Side-chain swaps in a minibinder against an alphaproteobacterial protein

The target is a conserved expressed protein from Alphaproteobacteria, possibly a single domain of it. Its site joins a helical face, running from Asp31 to Asn43, to strands bearing Leu134, Ser171 to Cys175, Leu186 and Ser188. Lys169 and Arg189 to Asp191 lie in adjoining loops.

Target sequence: MAHADIFNAIYTNKVWGNGSGEGSAEELTRDYRKFLHNFLRANHIRSVVDLGCGDWQFSRHMDWSGIEYCGIDVSSVVLETTRNFSAPNIRFQEMNGIEGELPSADLLICKDVVQHWSNTDILQLFPKLPRFRLALITNAFHPAITENQDIVTGDFRPLNLLAKPFDIKGSYIYCFMAGEPKGVFLWSRGD

The starting binder has 64 residues and meets the site chiefly through its three strands.

Starting sequence: MTKEELDKLAKEKYEEFLKAAKEEGAIEVVEKLIPLPNGLVAIIINYIFKDGKVESPNAQVVKL

Co-folded model of the target and the binder:
Amino acid sequence: MAHADIFNAIYTNKVWGNGSGEGSAEELTRDYRKFLHNFLRANHIRSVVDLGCGDWQFSRHMDWSGIEYCGIDVSSVVLETTRNFSAPNIRFQEMNGIEGELPSADLLICKDVVQHWSNTDILQLFPKLPRFRLALITNAFHPAITENQDIVTGDFRPLNLLAKPFDIKGSYIYCFMAGEPKGVFLWSRGD
Amino acid sequence: MTKEELDKLAKEKYEEFLKAAKEEGAIEVVEKLIPLPNGLVAIIINYIFKDGKVESPNAQVVKL
Repeated sequence: MAHADIFNAIYTNKVWGNGSGEGSAEELTRDYRKFLHNFLRANHIRSVVDLGCGDWQFSRHMDWSGIEYCGIDVSSVVLETTRNFSAPNIRFQEMNGIEGELPSADLLICKDVVQHWSNTDILQLFPKLPRFRLALITNAFHPAITENQDIVTGDFRPLNLLAKPFDIKGSYIYCFMAGEPKGVFLWSRGD
Repeated sequence: MTKEELDKLAKEKYEEFLKAAKEEGAIEVVEKLIPLPNGLVAIIINYIFKDGKVESPNAQVVKL
């Protein structure tokens, strides 16, 4: 599929350096990992879908005990090594998360993914969110953006999910620096 | 949700998080409440340290 070809080429040619790029490096994700650890416990998360799990650079440092984790990526190339982290409660699935039907879980994690998607592809994610009680969508974030630049999927730009053309109810609850400004957007199903 | 219910929740969670933050060496916490659909509230706690650094928040979604 076209998205698989794009992201497989990115990984094969090391366009983002080693694996999922600098935004996933251990020291750049330390603050995010602390936030996520506390979030998982405070909200009693027992199941996670991680859309765009990549090479698992930050995720390998998380304590997933007691959580049923499903990592999803469209790239067979990146998953070739990421599957080595499999465990009884940790599985990985090759899938186009835009076109496919996502598994249900307490929490969707989607970190450093949608900043690489066209506006049209991002809009296709929002109807899937009700499969989850909560969603944390993390992106390169500029709050002054009032209209999001469109891109070809596989490219990059910062986002503001509260700005045009997106019409999604939610809030950026946490902003941090990881080579660039990042924002964590919280969406809730309301139950 | 009523203002009274929100104020009570805010006070209870603030005191809980302030205790935890001081155990981690923070000097102050900043609490923010974000209303969500169907009576849910996201409670966001940021820890403030002596040098003005704001550490990653704790965030909890609760129902009134």

All structures and binding effects here are computational predictions, which only experiment could confirm. Swaps are made in the binder, and each round is compared with the parent, the best design so far.

1. E24K is predicted to be strongly beneficial and gives a new parent. Neither Glu24 nor Lys24, in the binder's helix, touches the target steadily, so the effect is probably indirect. Binder Lys53 gains a salt bridge with target Asp31, and binder Val54 rests against target Tyr174 and hydrogen bonds to it through the backbone. Some contacts with target Ser171, Tyr174 and Gly190 are lost elsewhere.

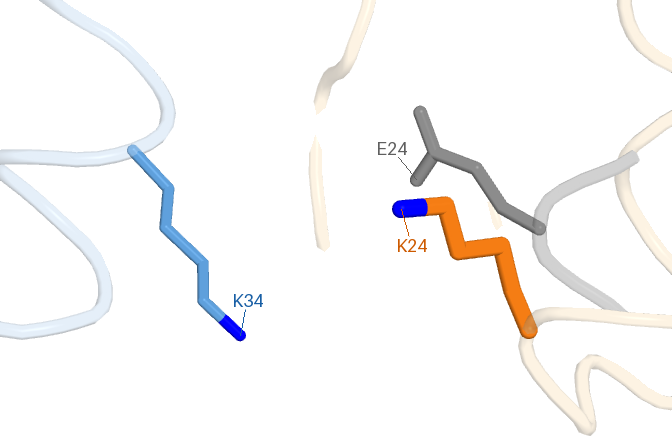
E24K near target Lys34, with the old side chain gray, the new one orange and target residues blue. Each close-up shows one of several predicted models, with close polar atoms joined by dashes; only those that persist from model to model count as bonds in the text.

2. With P57F/V61I, predicted affinity falls sharply, and the parent stays. In the third strand, Phe57 keeps proline's backbone hydrogen bond to target Asn38, while Ile61 trades target Leu134 for Phe39 and Leu186. Binder Lys53 and Val54 lose their newly gained contacts, suggesting that the added bulk unseats the strand.

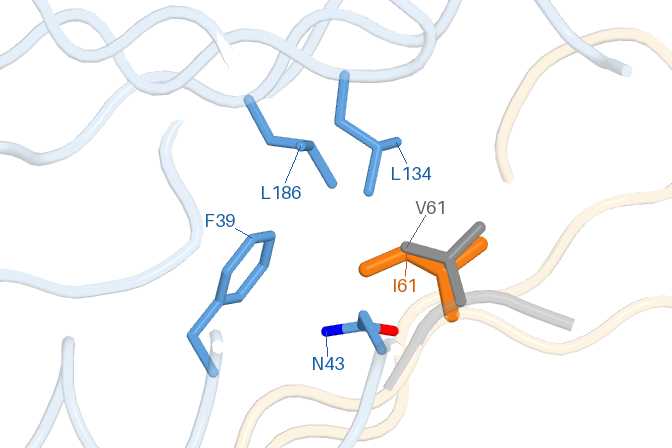
V61I with target Phe39, Asn43, Leu134 and Leu186.

3. F17A/L40E/P57I is expected to help, and all three swaps are carried forward. In the second strand, Leu40 lay against target Gly190, whereas Glu40 hydrogen bonds to target Ser188, as a leucine side chain cannot. Ile57 keeps the backbone bond to target Asn38, and helical position 17 has no steady target contact before or after. Binder Pro37 and Glu55 also gain contact with target Lys169 and Lys34, respectively. The new hydrogen bond may contribute, but no swap is isolated.

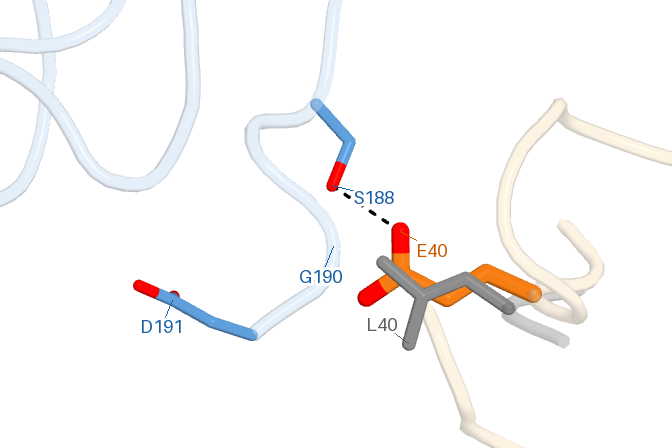
L40E with target Ser188, Gly190 and Asp191.

4. L36E/N46G/V54A is predicted to be severely deleterious and is discarded. The variant has no reliable placement on the target. In the parent, Leu36 contacts target Leu186, Val54 lies against target Tyr174, and Asn46 grazes that ring. A charge beside a nonpolar partner, a smaller side chain and a flexible glycine within a strand could each be costly.

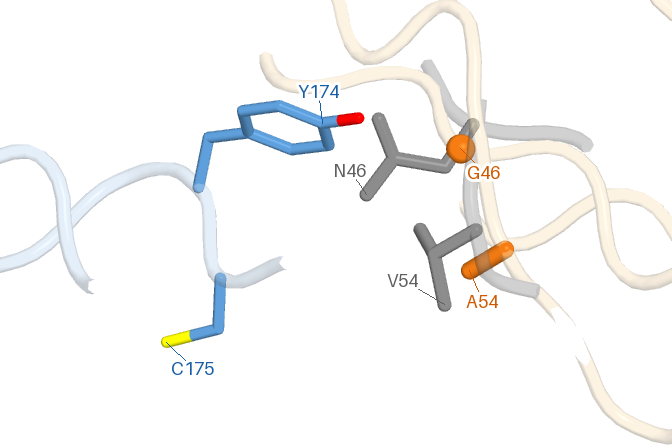
V54A and N46G laid onto the parent's pose, with target Tyr174 and Cys175.

5. A42L/I57T is expected to hurt badly and is dropped. Its binding mode is uncertain. Binder Ala42 only brushes target Ile173 and Leu186, so leucine may lack room there. Threonine could in principle keep the backbone bond from Ile57 to target Asn38, but it makes the position more polar.

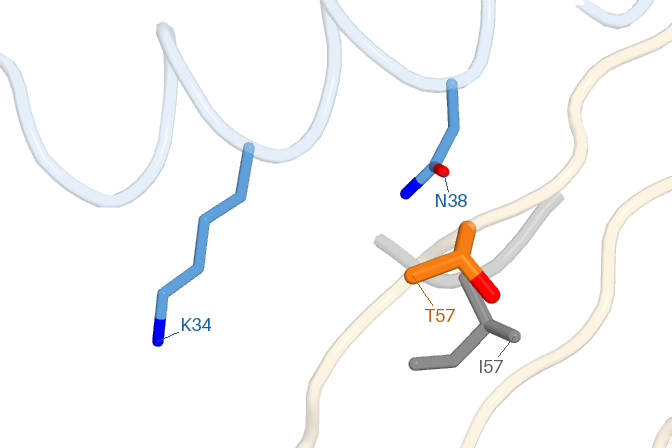
I57T with target Lys34 and Asn38.

6. Predicted affinity falls with P37Y/A42V/V61I, leaving the parent in place. Tyr37 retains proline's contact with target Lys169 and adds a hydrogen bond to the backbone of target Ser188. Val42 only skims target Leu186, and Ile61 spreads against target Phe39, Asn43, Leu134 and Leu186. The richer contacts do not explain the decline.

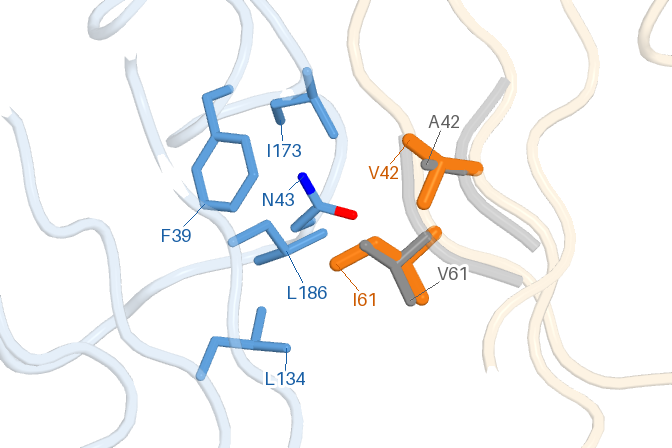
V61I and A42V with target Phe39, Asn43, Leu134, Ile173 and Leu186.

7. G39N/N58L is predicted to be beneficial and becomes the parent. Binder loop position 39 has no steady target contact either way, and Leu58, like Asn58, only grazes target Ala42. Binder Glu40 gains contact with target Gly190, while binder Ala59 leaves target Phe35. These small changes explain little, although leucine generally suits a strand better than asparagine does.

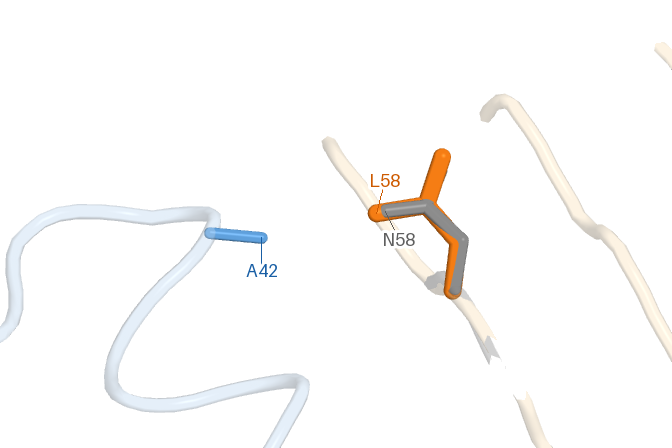
N58L with target Ala42.

8. N46D/E55Q brings a steep fall in predicted affinity and is not kept. No dependable pose emerges. Glu55 lies along target Lys34 and forms a salt bridge that neutral glutamine cannot reproduce, while Asp46 introduces a charge where asparagine brushed target Tyr174. Either change could be responsible.

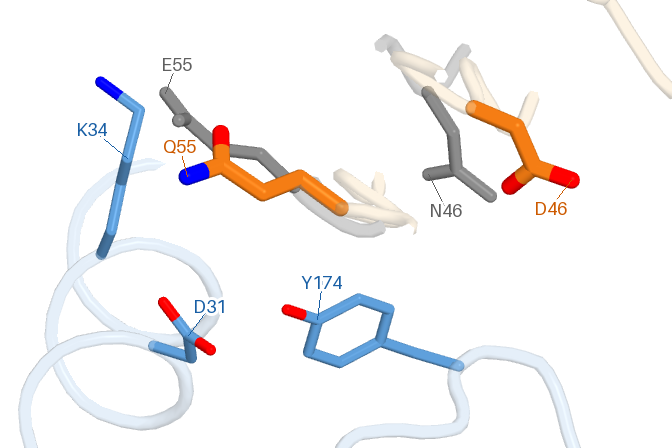
E55Q and N46D laid onto the parent's pose, with target Asp31, Lys34 and Tyr174.

9. I44V is predicted to be neutral, so the parent retains isoleucine. Ile44, in the second strand, rests on target Ile173, which the shorter valine scarcely reaches. This nonpolar contact apparently tolerates some loosening.

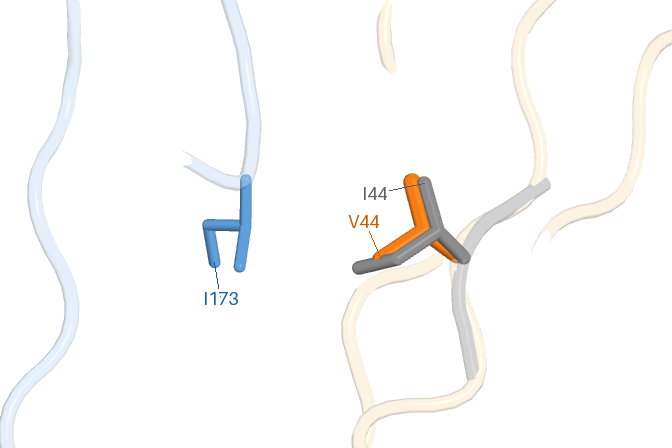
I44V with target Ile173.

10. On its own, P35V is expected to hurt greatly, and it is set aside. The variant cannot be placed with confidence, although Pro35, in the first strand, makes only glancing contact with target Ser171. Proline restricts the backbone, so its role may be to shape the strand that presents binder Ile34, Leu36 and Pro37.

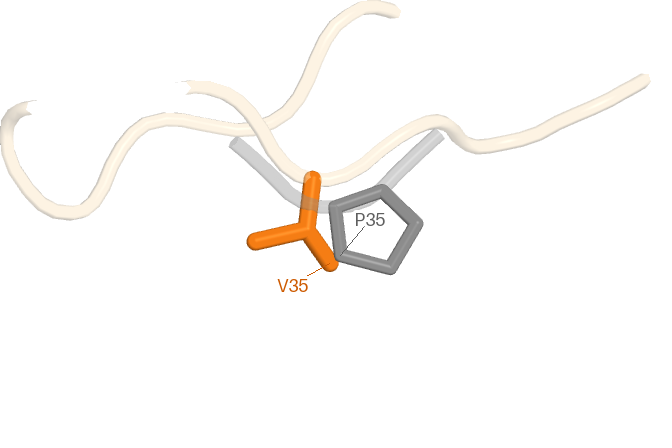
P35V laid onto the parent's pose, with no target residue close enough to be drawn.

11. L58G/V61I is predicted to be strongly deleterious, and the parent stands. Gly58 brushes target Asn38 and Phe39 instead of Ala42, and Ile61 moves from target Leu134 to Leu186 while keeping its backbone bond to Asn43. Binder Val54 loses its backbone bond to target Tyr174, perhaps because glycine loosens the third strand or isoleucine displaces it.

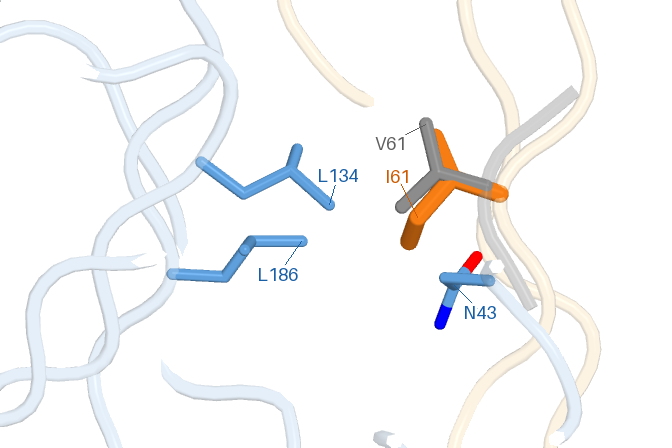
V61I with target Asn43, Leu134 and Leu186.

12. A59S leaves predicted affinity essentially unchanged and is not adopted. Ser59 preserves alanine's backbone bond to target Asn43 and adds contact with target Phe35. A small side chain, polar or not, seems to fit this part of the third strand.

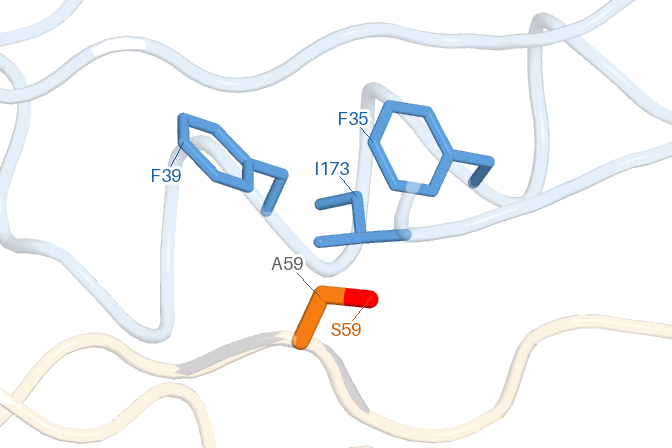
A59S with target Phe35, Phe39 and Ile173.

13. E40L/V54E is expected to hurt and is not carried forward. Leu40 still touches target Gly190 but gives up the hydrogen bond to Ser188. Glu54 keeps valine's backbone bond to target Tyr174, while binder Pro37 loses target Lys169. The result fits a useful role for Glu40, though the new charge at 54 may share the cost.

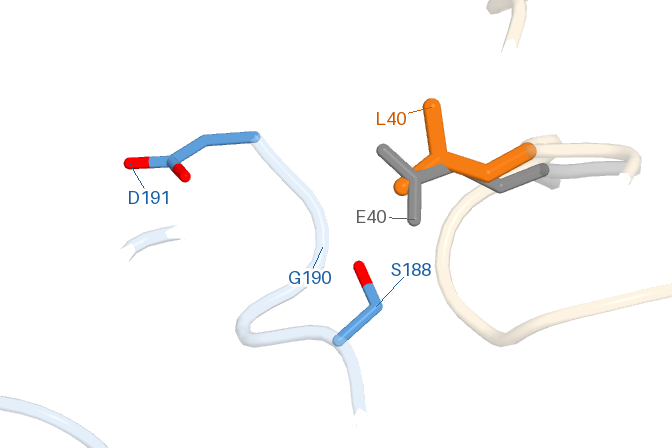
E40L with target Ser188, Gly190 and Asp191.

14. Under L36Y/E55L/L58M, predicted affinity falls far below that of the parent, which is retained. The complex has no well-defined arrangement. Tyrosine may be too large where Leu36 meets target Leu186, and Leu55 cannot form glutamate's salt bridge with target Lys34. Met58 replaces a leucine that only grazed target Ala42.

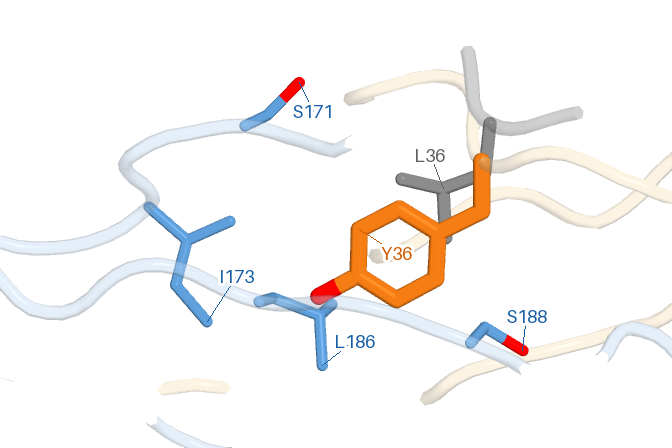
L36Y laid onto the parent's pose, with target Ser171, Ile173, Leu186 and Ser188.

15. N38Y/E40Q/V54L is predicted to be highly deleterious and is rejected. The binder shifts: Tyr38 meets target Lys169 where asparagine met Gly190, and Gln40 loses glutamate's contacts with target Ser188 and Gly190. Leu54 touches target Tyr174 without valine's backbone bond. Binder Ile34 and Leu36 also leave target Ile173 and Leu186, and new contacts elsewhere apparently fail to compensate.

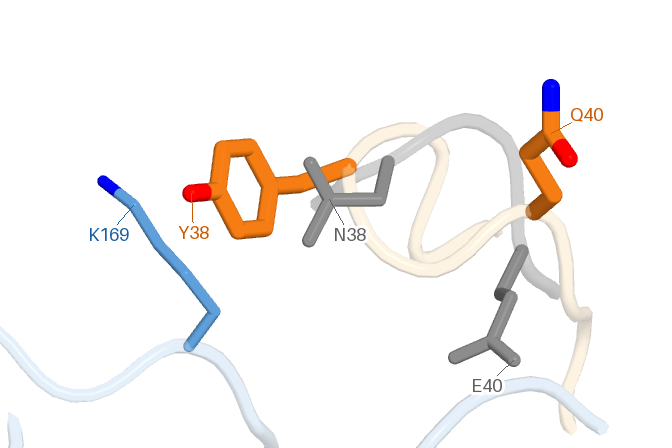
N38Y and E40Q with target Lys169, the parent binder laid onto the new pose.

16. E40R/A59V is expected to hurt considerably, so the parent is unchanged. Arg40 loses the bond to target Ser188 and only skims Gly190 and Asp191, despite the latter's opposite charge. Val59 loses alanine's backbone bond to target Asn43, and binder Ser56 and Lys63 lose their hydrogen bonds to target Asn38 and Gly190. The branched valine may push the third strand away, though its effect is not isolated.

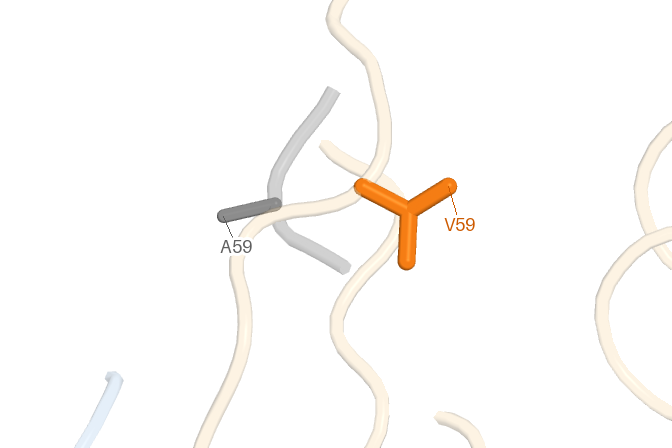
A59V, with the parent binder laid onto the new pose and no target residue close enough to be drawn.

17. I57Y alone lowers predicted affinity sharply and is not retained. Whereas Ile57 makes a backbone bond to target Asn38, the tyrosine variant has no trustworthy pose. An aromatic ring may fit poorly beside the target helix, consistent with the fall that accompanied Phe57 in round 2.

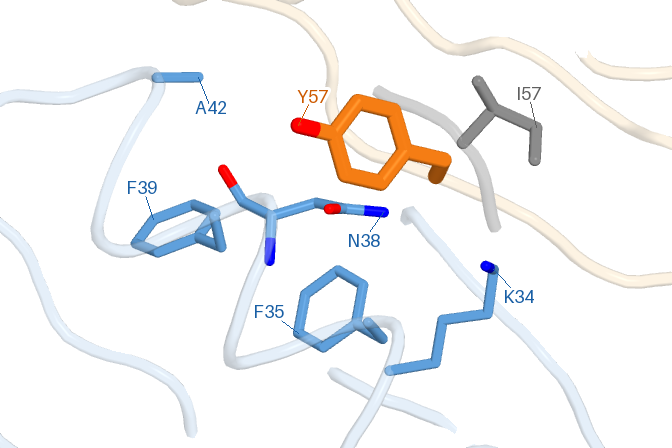
I57Y laid onto the parent's pose, with target Lys34, Phe35, Asn38, Phe39 and Ala42.

The best design is that of round 7, carrying F17A/E24K/G39N/L40E/P57I/N58L. Its interface is modelled with confidence, and it is predicted to bind far better than the starting design.

Final sequence: MTKEELDKLAKEKYEEALKAAKEKGAIEVVEKLIPLPNNEVAIIINYIFKDGKVESILAQVVKL

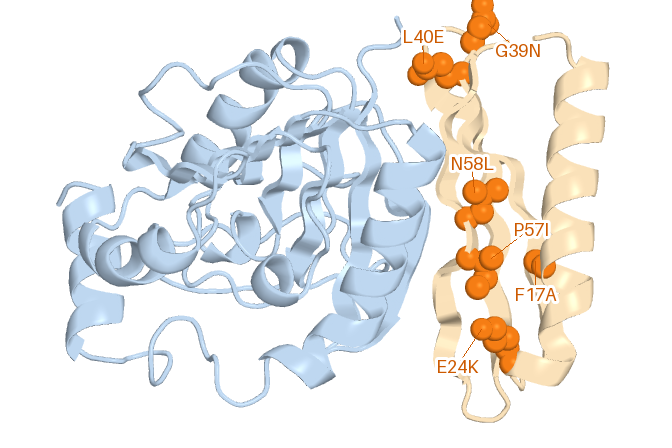
The final complex, with the target pale blue, the binder pale orange and side chains that differ from the start as orange spheres.

The predictions favor a binder whose third strand lies close along the target helix, with backbone hydrogen bonds from Val54 to target Tyr174, Ser56 and Ile57 to target Asn38, and Ala59 and Val61 to target Asn43. Modest side chains appear to suit this fit: alanine or serine at 59, isoleucine at 57, and valine at 61 against target Leu134. Binder Lys53 and Glu55 supply charges complementary to target Asp31 and Lys34.

On the target's strands, the models favor aliphatic side chains, with binder Ile34 and Ile44 against target Ile173 and binder Leu36 against target Leu186; valine also serves at 44. Binder Glu40 offers an acceptor to target Ser188. Away from direct contact, Lys24 is preferred to glutamate, and Pro35 to valine.

The clearest swaps to avoid are tyrosine at 57 and valine at 35, each predicted to be deleterious alone. Enlarging binder positions 42, 59 or 61 with branched side chains, replacing Leu36 or Glu40, removing the charge at 55 and introducing glycine into a strand are also disfavored, though only on the evidence of combined swaps.